The target is a bacterial RNA-binding S4 domain-containing protein.

Target sequence: MSMPKTPHVVIISEEPIRLGQFFKLANLAQDGLDAKRVIQQGDVLVNGVLEIRRGRKLGHGDQVKLQDALYLIQLVTNGEIEKG

Starting minibinder sequence: SEEEVRRLKELAEKYARILRAEVKRAVREIIARYGYEGLEPEMNELFDRLFEALKEVLREEGLSDEQVERLARKIKEHSRRVMLEEAAAIEAAQ

The two are predicted to dock like this:
């Protein structure tokens, strides 16, 4: 087995988001048709399982793997504002 | 039409290839985790999820309900053969 990889953390402000929306947010696709094409190539895993639906809903803690890249989705709200 | 038949064949070949790869990976993982006795129930659960997703994708491609069911059934039959062949290959290598 290969070494564990540190995931790319992708911040979202609301959940759920669809896998196709995630691809656009993470700059893995330019638009919905491009996202559909990439997702339906069979190279995308969500939480370790093949996913071919661009409408798959994702939320905090979900992991998306594309080829050798691993993405961890984290929901962050504005409730943690640091005082300056 | 001939164009429609060609398109259906291309979709069938594409998704059969994709699903074959996933089935081989899953068989290996399931046997390692649950043993050979766990293969059939775990693979049946995986097939249910995979083929419902495949039908959704095929509907999105504009196929009729009949075409979706027929194509998914053929790919599922192929995938079950792949499952059995892969399990046998793993057992023979031990």
């Amino acid at each position: 087995m290969s070494m564990p990889k540190t995931p790319h953390v992708v911040i979202i402000s609301e959940e759920p988001i669809r896998l196709g929306q995630f691809f656009k947010l993470a700059n893995l696709a330019q638009d919905g048709l491009d996202a559909k094409r990439v997702i339906q190539q069979g190279d995308v895993l969500v939480n370790g399982v093949l996913e071919i639906r661009r409408g798959r809903k994702l939320g905090h803690g979900d992991q998306v793997k594309l080829q050798d890249a691993l993405y961890l989705i984290q929901l962050v709200t504005n409730g943690e504002i640091e005082k300056g | 039409s001939e164009e429609e038949v060609r398109r259906l064949k291309e979709l069938a070949e594409k998704y059969a290839r994709i699903l074959r790869a996933e089935v081989k990976r899953a068989v290996r993982e399931i046997i390692a985790r649950y043993g050979y006795e766990g293969l059939e129930p775990e693979m049946n659960e995986l097939f249910d999820r995979l083929f419902e997703a495949l039908k959704e994708v095929l509907r999105e491609e504009g196929l009729s309900d009949e075409q979706v069911e027929r194509l998914a059934r053929k790919i599922k039959e192929h995938s079950r053969r792949v499952m059995l062949e892969e399990a046998a290959a793993i057992e023979a290598a031990q």

All structures and binding outcomes here are computed predictions, not measurements.

## Step 1: E56D/E60M

On the binder's second helix, Glu56 rests against target Arg53 and Glu60 forms a salt bridge with target Arg54. Benchmarked against the starting sequence, E56D/E60M ranks far lower for predicted binding. The variant has no reliable placement on the target. Shortening one acid and removing the other probably weakens the match to these arginines.

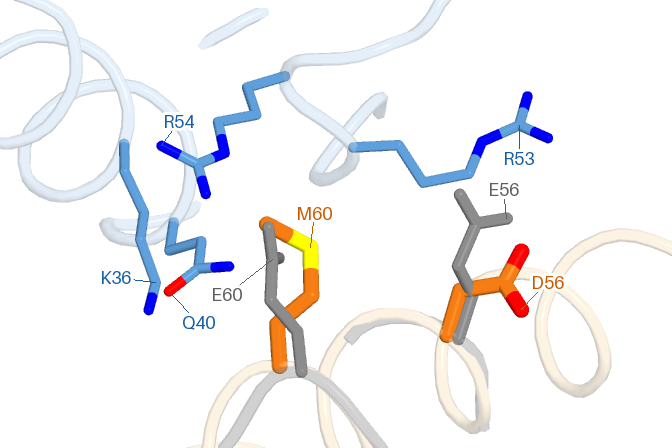
E56D/E60M on the starting pose near target Arg53 and Arg54, with old side chains gray, new ones orange and target residues blue. The close-ups each come from a single predicted structure, whose polar contacts are dashed; the discussion ignores those that don't recur across predictions.

## Step 2: E22K/L50I

Binder Glu22 and binder Leu50 both lie against the target's own Leu50. Given E22K/L50I, expected binding is greatly diminished, and the pose becomes uncertain. Either the charge reversal or isoleucine's branching near the backbone could disturb the fit around the target leucine.

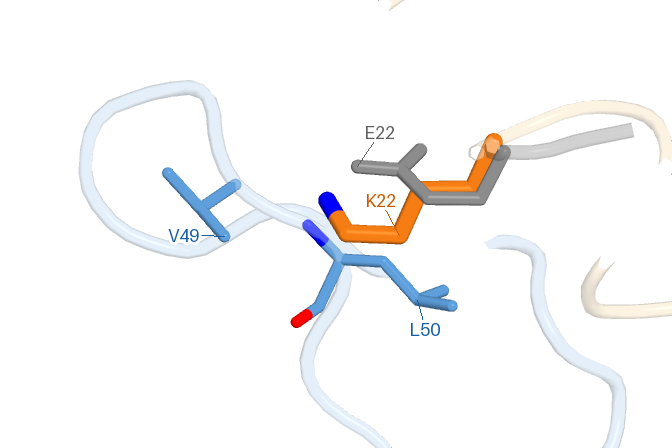
E22K on the starting pose, beside target Val49 and Leu50.

## Step 3: I18T/L54Y

Binder Ile18, on the first helix, covers target Gln41 and Gly42, while binder Leu54 grazes target Ile52. The I18T/L54Y changes sharply decrease predicted affinity, leaving no dependable pose. Threonine offers less nonpolar surface and tyrosine needs more room, so either may be responsible.

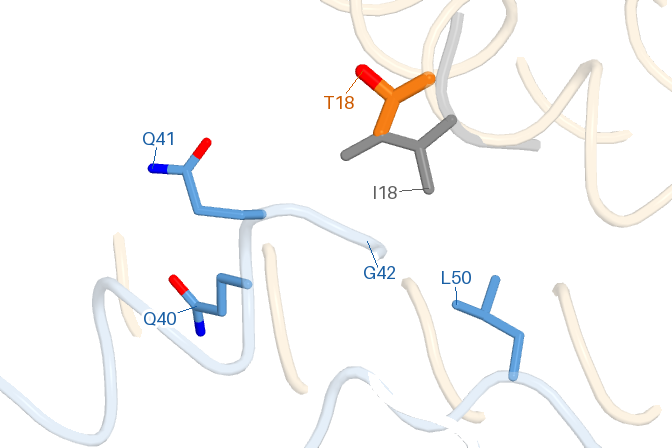
I18T on the starting pose, near target Gln41 and Gly42.

## Step 4: K14F/V57A

Binder Lys14 brushes target Gln40, and binder Val57 sits against target Ile52 and Arg53. Compared with the starting sequence, K14F/V57A ranks far lower for predicted binding. Its contacts are unresolved. Alanine may leave a gap beside target Ile52, and phenylalanine may suit the polar glutamine poorly.

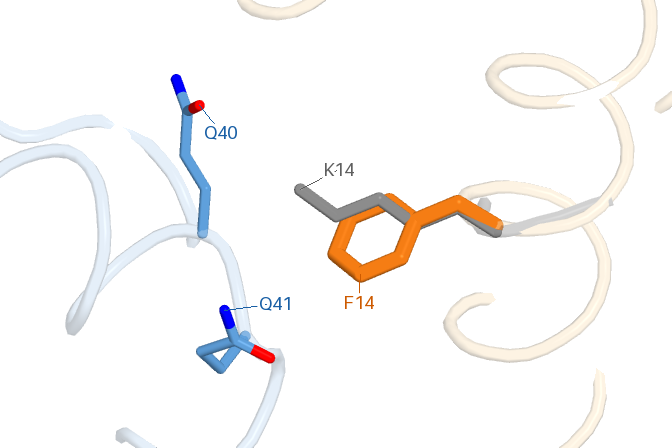
K14F on the starting pose, beside target Gln40 and Gln41.

## Step 5: A21R/D65E

Neither Ala21 on the binder's first helix nor Asp65 on its third has a consistent target contact. With A21R/D65E, binding is expected to improve, and this variant becomes the parent sequence on which further changes are made.

Binder Arg21 forms a salt bridge with target Asp43 and a hydrogen bond to the backbone of target Gly42. Nearby, binder Glu22 and Arg25 gain hydrogen bonds to the target backbone at Leu50 and Gly48, respectively. Binder Glu65 still makes no lasting contact, so arginine's reach and charge are the likelier explanation, although neither change is tested alone.

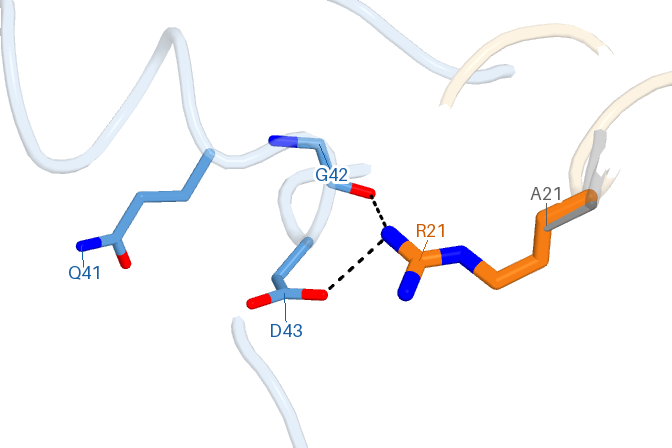
A21R with target Gln41, Gly42 and Asp43.

## Step 6: V57W

Val57, on the binder's second helix, nestles against target Ile52 and Arg53. The V57W change greatly decreases predicted affinity relative to the parent sequence. No trustworthy pose emerges, and here a single change is responsible. The large indole ring probably cannot fit where valine does.

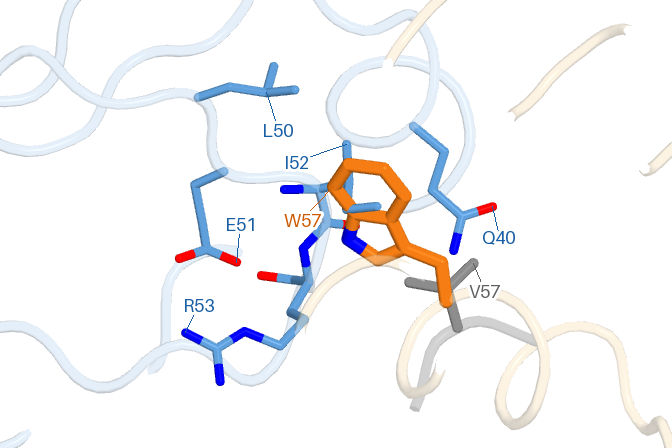
V57W on the parent's pose, near target Ile52 and Arg53.

## Step 7: E22I/E61D

Binder Glu22 touches target Leu50 and hydrogen bonds to its backbone, while binder Glu61 makes a salt bridge with target Lys36. Against the parent sequence, E22I/E61D ranks far lower for predicted binding and cannot be placed reliably. Isoleucine has no side-chain hydrogen bonding group, and the shorter aspartate may fall short of the lysine.

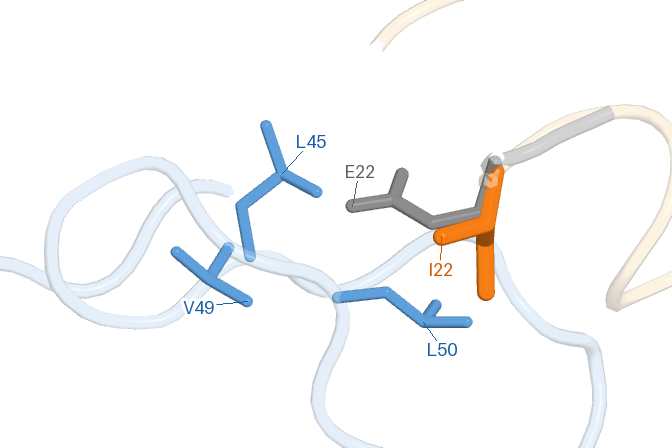
E22I on the parent's pose, near target Leu45, Val49 and Leu50.

## Step 8: V57L/R80F

Binder Val57 contacts target Ile52 and Arg53, whereas Arg80 on the binder's third helix has no regular target partner. Given V57L/R80F, expected binding is much diminished, with no settled pose. Even leucine may be too large for this site, though an effect of Phe80 on the binder's fold cannot be excluded.

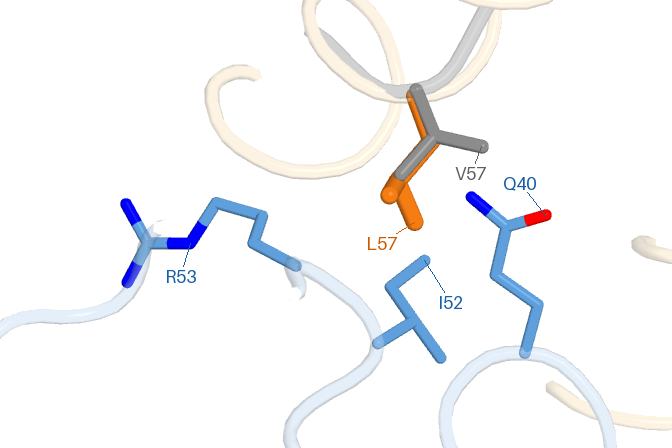
V57L on the parent's pose, near target Gln40, Ile52 and Arg53.

## Step 9: L50M/A53L

Binder Leu50 meets target Leu50, and binder Ala53, a helical turn away, meets target Arg53. Together, L50M/A53L steeply decrease predicted affinity. The new contacts are uncertain, but leucine may crowd the arginine, and flexible methionine may fit less snugly than the leucine it replaces.

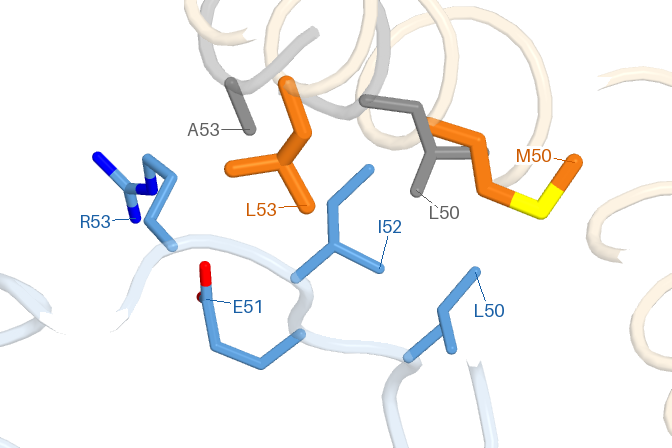
L50M/A53L with target Leu50, Glu51, Ile52 and Arg53.

## Step 10: A53Y/E56Q

Binder Ala53 and Glu56 both lie against target Arg53, and in this parent sequence the glutamate also forms a salt bridge with it. The A53Y/E56Q variant ranks far below the parent for predicted binding and lacks a credible pose. Tyrosine plausibly takes the arginine's space, while glutamine removes its charge partner.

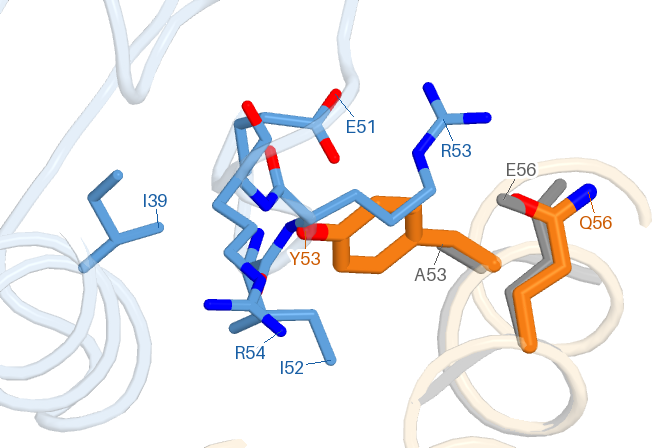
A53Y/E56Q on the parent's pose, near target Ile52, Arg53 and Arg54.

## Step 11: Y15D/E60R

Binder Tyr15 leans on target Ile52, while binder Glu60 now only skims target Gln40 and Arg54. With Y15D/E60R, binding is expected to be far weaker, and the placement is unreliable. Aspartate would replace an aromatic cover with a charge beside a nonpolar residue, and the new arginine may repel target Arg54.

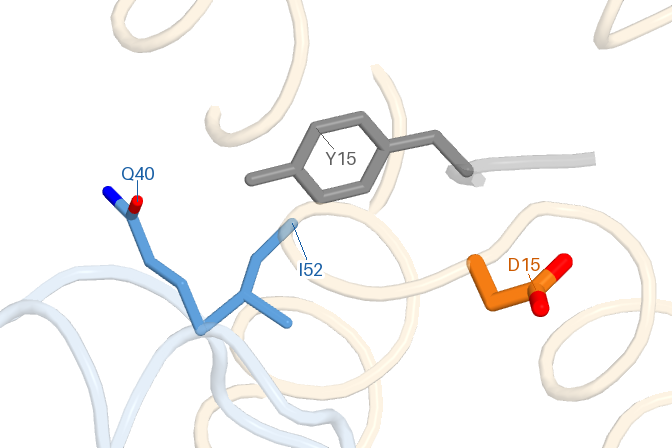
Y15D on the parent's pose, beside target Gln40 and Ile52.

## Step 12: K14R/E56M

Binder Lys14 lightly touches target Gln40, and binder Glu56 pairs with target Arg53. The K14R/E56M changes greatly decrease modelled affinity, leaving the pose undefined. Since the first change preserves charge, the lost salt bridge is the more obvious suspect, but arginine's bulkier tip may also contribute.

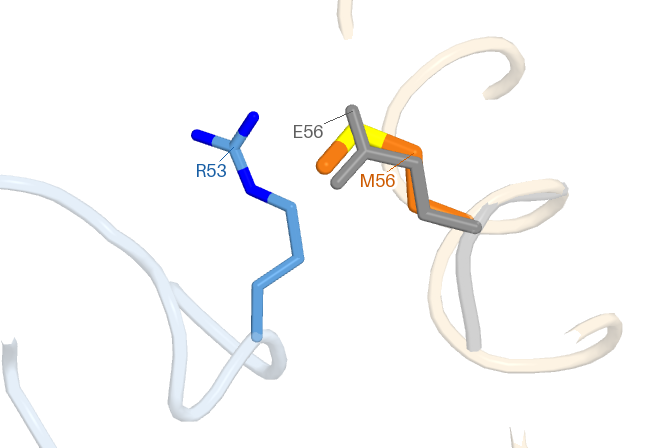
E56M on the parent's pose, beside target Arg53.

## Step 13: A26Q

Ala26, on the binder's first helix, has no persistent contact with the target. Benchmarked against the parent sequence, A26Q ranks higher for predicted binding and is carried forward with A21R/D65E.

Binder Gln26 hydrogen bonds to the backbone of target Gly48, probably because its longer, polar side chain spans a gap that alanine cannot. Other contacts appear along the helix: binder Lys14 bonds to the backbone of target Gln40, binder Ile18 reaches target Leu50, and binder Arg25 settles against target Leu45. The whole helix may therefore sit more closely.

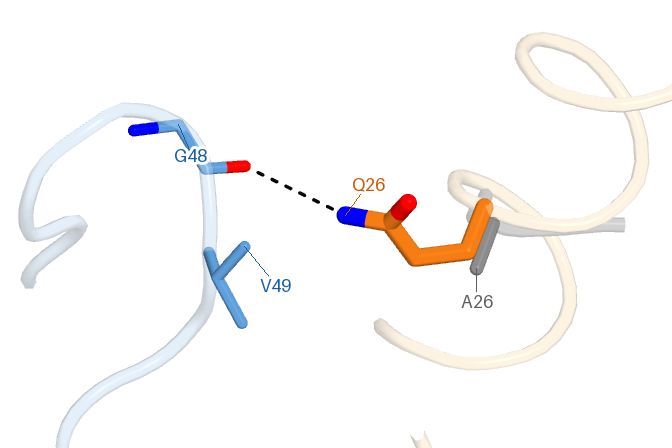
A26Q with target Gly48 and Val49.

## Step 14: K14T/I18H

Binder Lys14 now bonds to the backbone of target Gln40, and binder Ile18 covers target Gln41, Gly42 and Leu50. Given K14T/I18H, expected binding falls far below that of the new parent sequence, with no dependable pose. Threonine may be too short for the bond, and histidine too polar and flat to replace isoleucine.

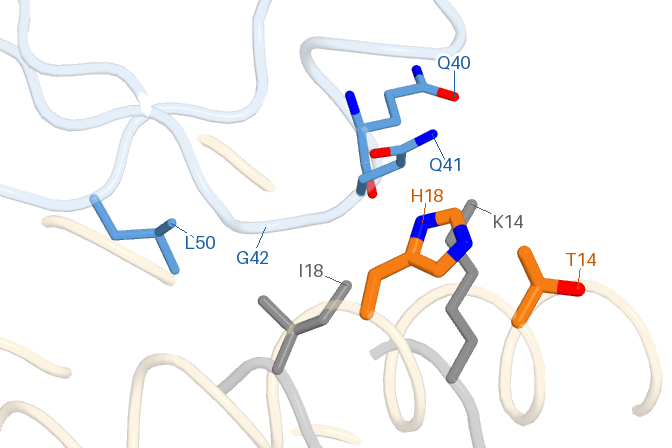
K14T/I18H with target Gln40, Gln41, Gly42 and Leu50.

## Step 15: I18Q/E61H

Binder Ile18 lies across target Gln41, Gly42 and Leu50, while binder Glu61 only grazes target Lys36 and Gln40 in this parent sequence. The I18Q/E61H changes sharply decrease predicted affinity, and the contacts cannot be resolved. Binder position 18 seems to need a nonpolar side chain, though losing the acid near the lysine could matter too.

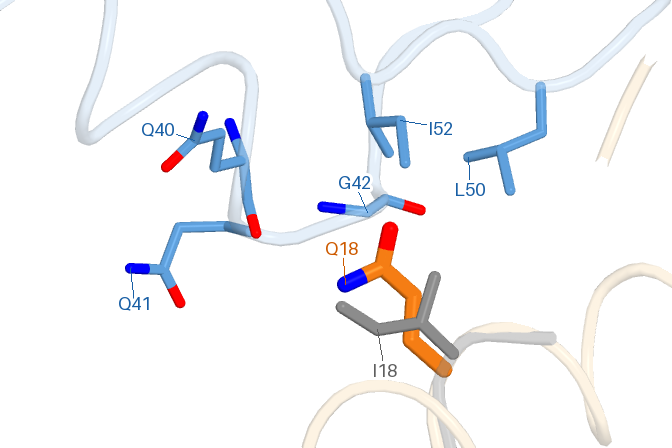
I18Q on the parent's pose, near target Gln41, Gly42 and Leu50.

## Step 16: K14R/A53R

Binder Lys14 hydrogen bonds to the backbone of target Gln40, and binder Ala53 abuts target Arg53. Set against the parent sequence, K14R/A53R ranks far lower for predicted binding and finds no convincing placement. An arginine facing target Arg53 would likely bring crowding and repulsion, although K14R may share the blame.

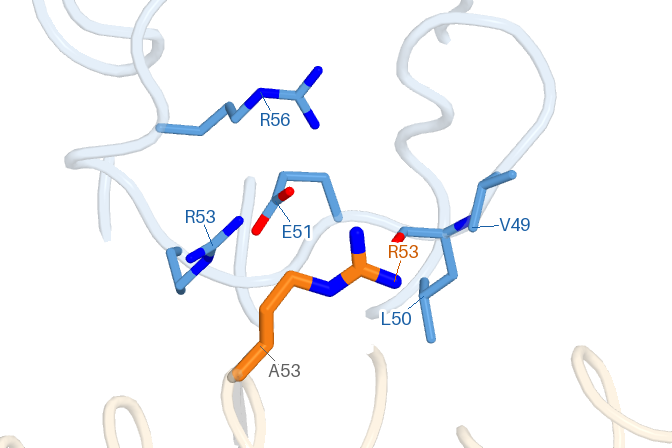
A53R on the parent's pose, near target Glu51, Arg53 and Arg56.

## Step 17: K14H/R49Y

Binder Lys14 bonds to the backbone of target Gln40, while Arg49 on the binder's second helix has no stable target contact. With K14H/R49Y, expected binding is improved, and both changes join the parent sequence.

Binder His14 keeps the backbone bond. Binder Tyr49 lies against target Val49 and hydrogen bonds to target Glu51 and Arg53. A ring tipped with a hydroxyl suits this mixed nonpolar and charged patch and may explain the gain, but its effect is not separated from the histidine's.

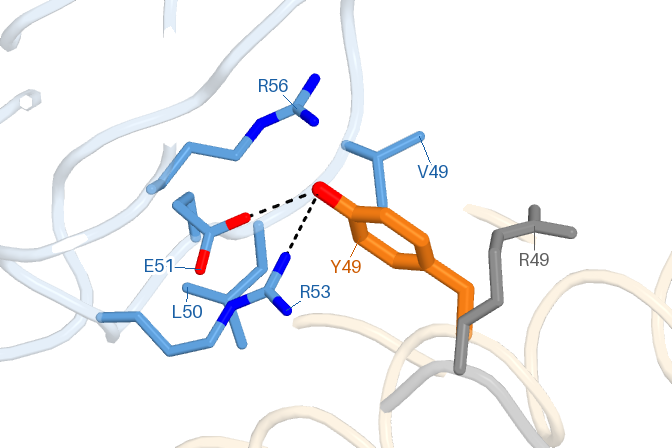
R49Y with target Val49, Glu51 and Arg53.

## Step 18: E56S/V57Y

Binder Glu56 forms a salt bridge with target Arg53, and binder Val57 touches both that arginine and target Ile52. The E56S/V57Y changes greatly decrease computed affinity, leaving the pose in doubt. Serine cannot supply the charge, and tyrosine probably overfills the valine's site.

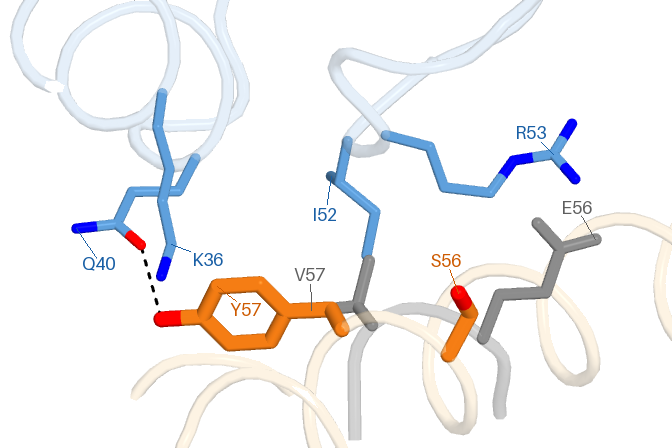
E56S/V57Y with target Lys36, Gln40, Ile52 and Arg53.

## Step 19: E56K/E61K

In this parent sequence, binder Glu56 and Glu61 form salt bridges with target Arg53 and Lys36, respectively. By comparison, E56K/E61K ranks far lower for predicted binding. No reliable pose remains, most likely because attractive charge pairs become repulsive ones.

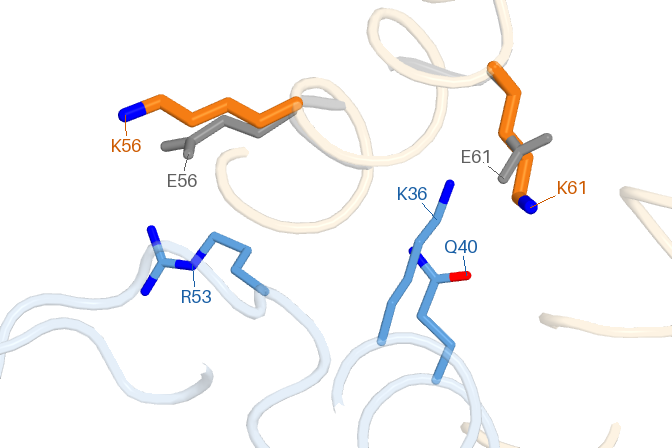
E56K/E61K on the parent's pose, near target Lys36, Gln40 and Arg53.

## The resulting design

The best design comes from step 17 and carries K14H/A21R/A26Q/R49Y/D65E. It ranks far above the start for predicted binding, and its interface is modelled with confidence.

Final sequence: SEEEVRRLKELAEHYARILRREVKRQVREIIARYGYEGLEPEMNELFDYLFEALKEVLREEGLSEEQVERLARKIKEHSRRVMLEEAAAIEAAQ

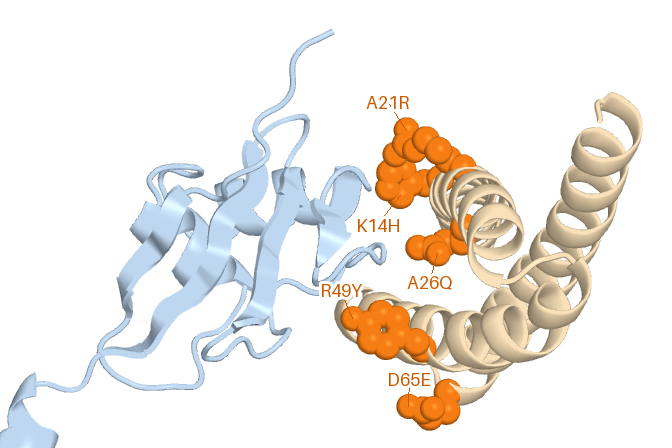
The final complex, with the target pale blue, the binder pale orange and side chains that differ from the start as orange spheres.

## What this target wants from a binder

The predictions favor a closely fitted, mostly nonpolar core over the target loop from Val49 to Arg53. Binder Ile18, Leu19 and Leu50 gather around target Leu50, binder Tyr15, Leu54 and Val57 cover target Ile52, and binder Leu46 meets target Val49. Target Arg53 appears to want compact neighbors, supplied by binder Ala53 and Val57, and an acid at binder position 56. Binder Glu61 offers another acid to target Lys36.

Around that core, the predictions favor side chains long enough to make hydrogen bonds. Binder His14, Arg21 and Glu22 bond to the target backbone at Gln40, Gly42 and Leu50, respectively, and binder Arg25 and Gln26 do so at target Gly48. Binder Arg21 also pairs with target Asp43, while binder Tyr49 combines packing with bonds to target Glu51 and Arg53. Every predicted gain includes a new contact from a position that previously had no consistent one.

The predictions disfavor tryptophan at binder position 57 most clearly. Other warnings come from paired changes and are less certain for any one binder residue: resizing Val57 in other ways, enlarging Ala53, reshaping Leu50, making Tyr15 or Ile18 more polar, and shortening, neutralizing or reversing the acids among Glu22, Glu56 and Glu61. The favored approach is to preserve the core and its charge pairs while adding contacts at the rim.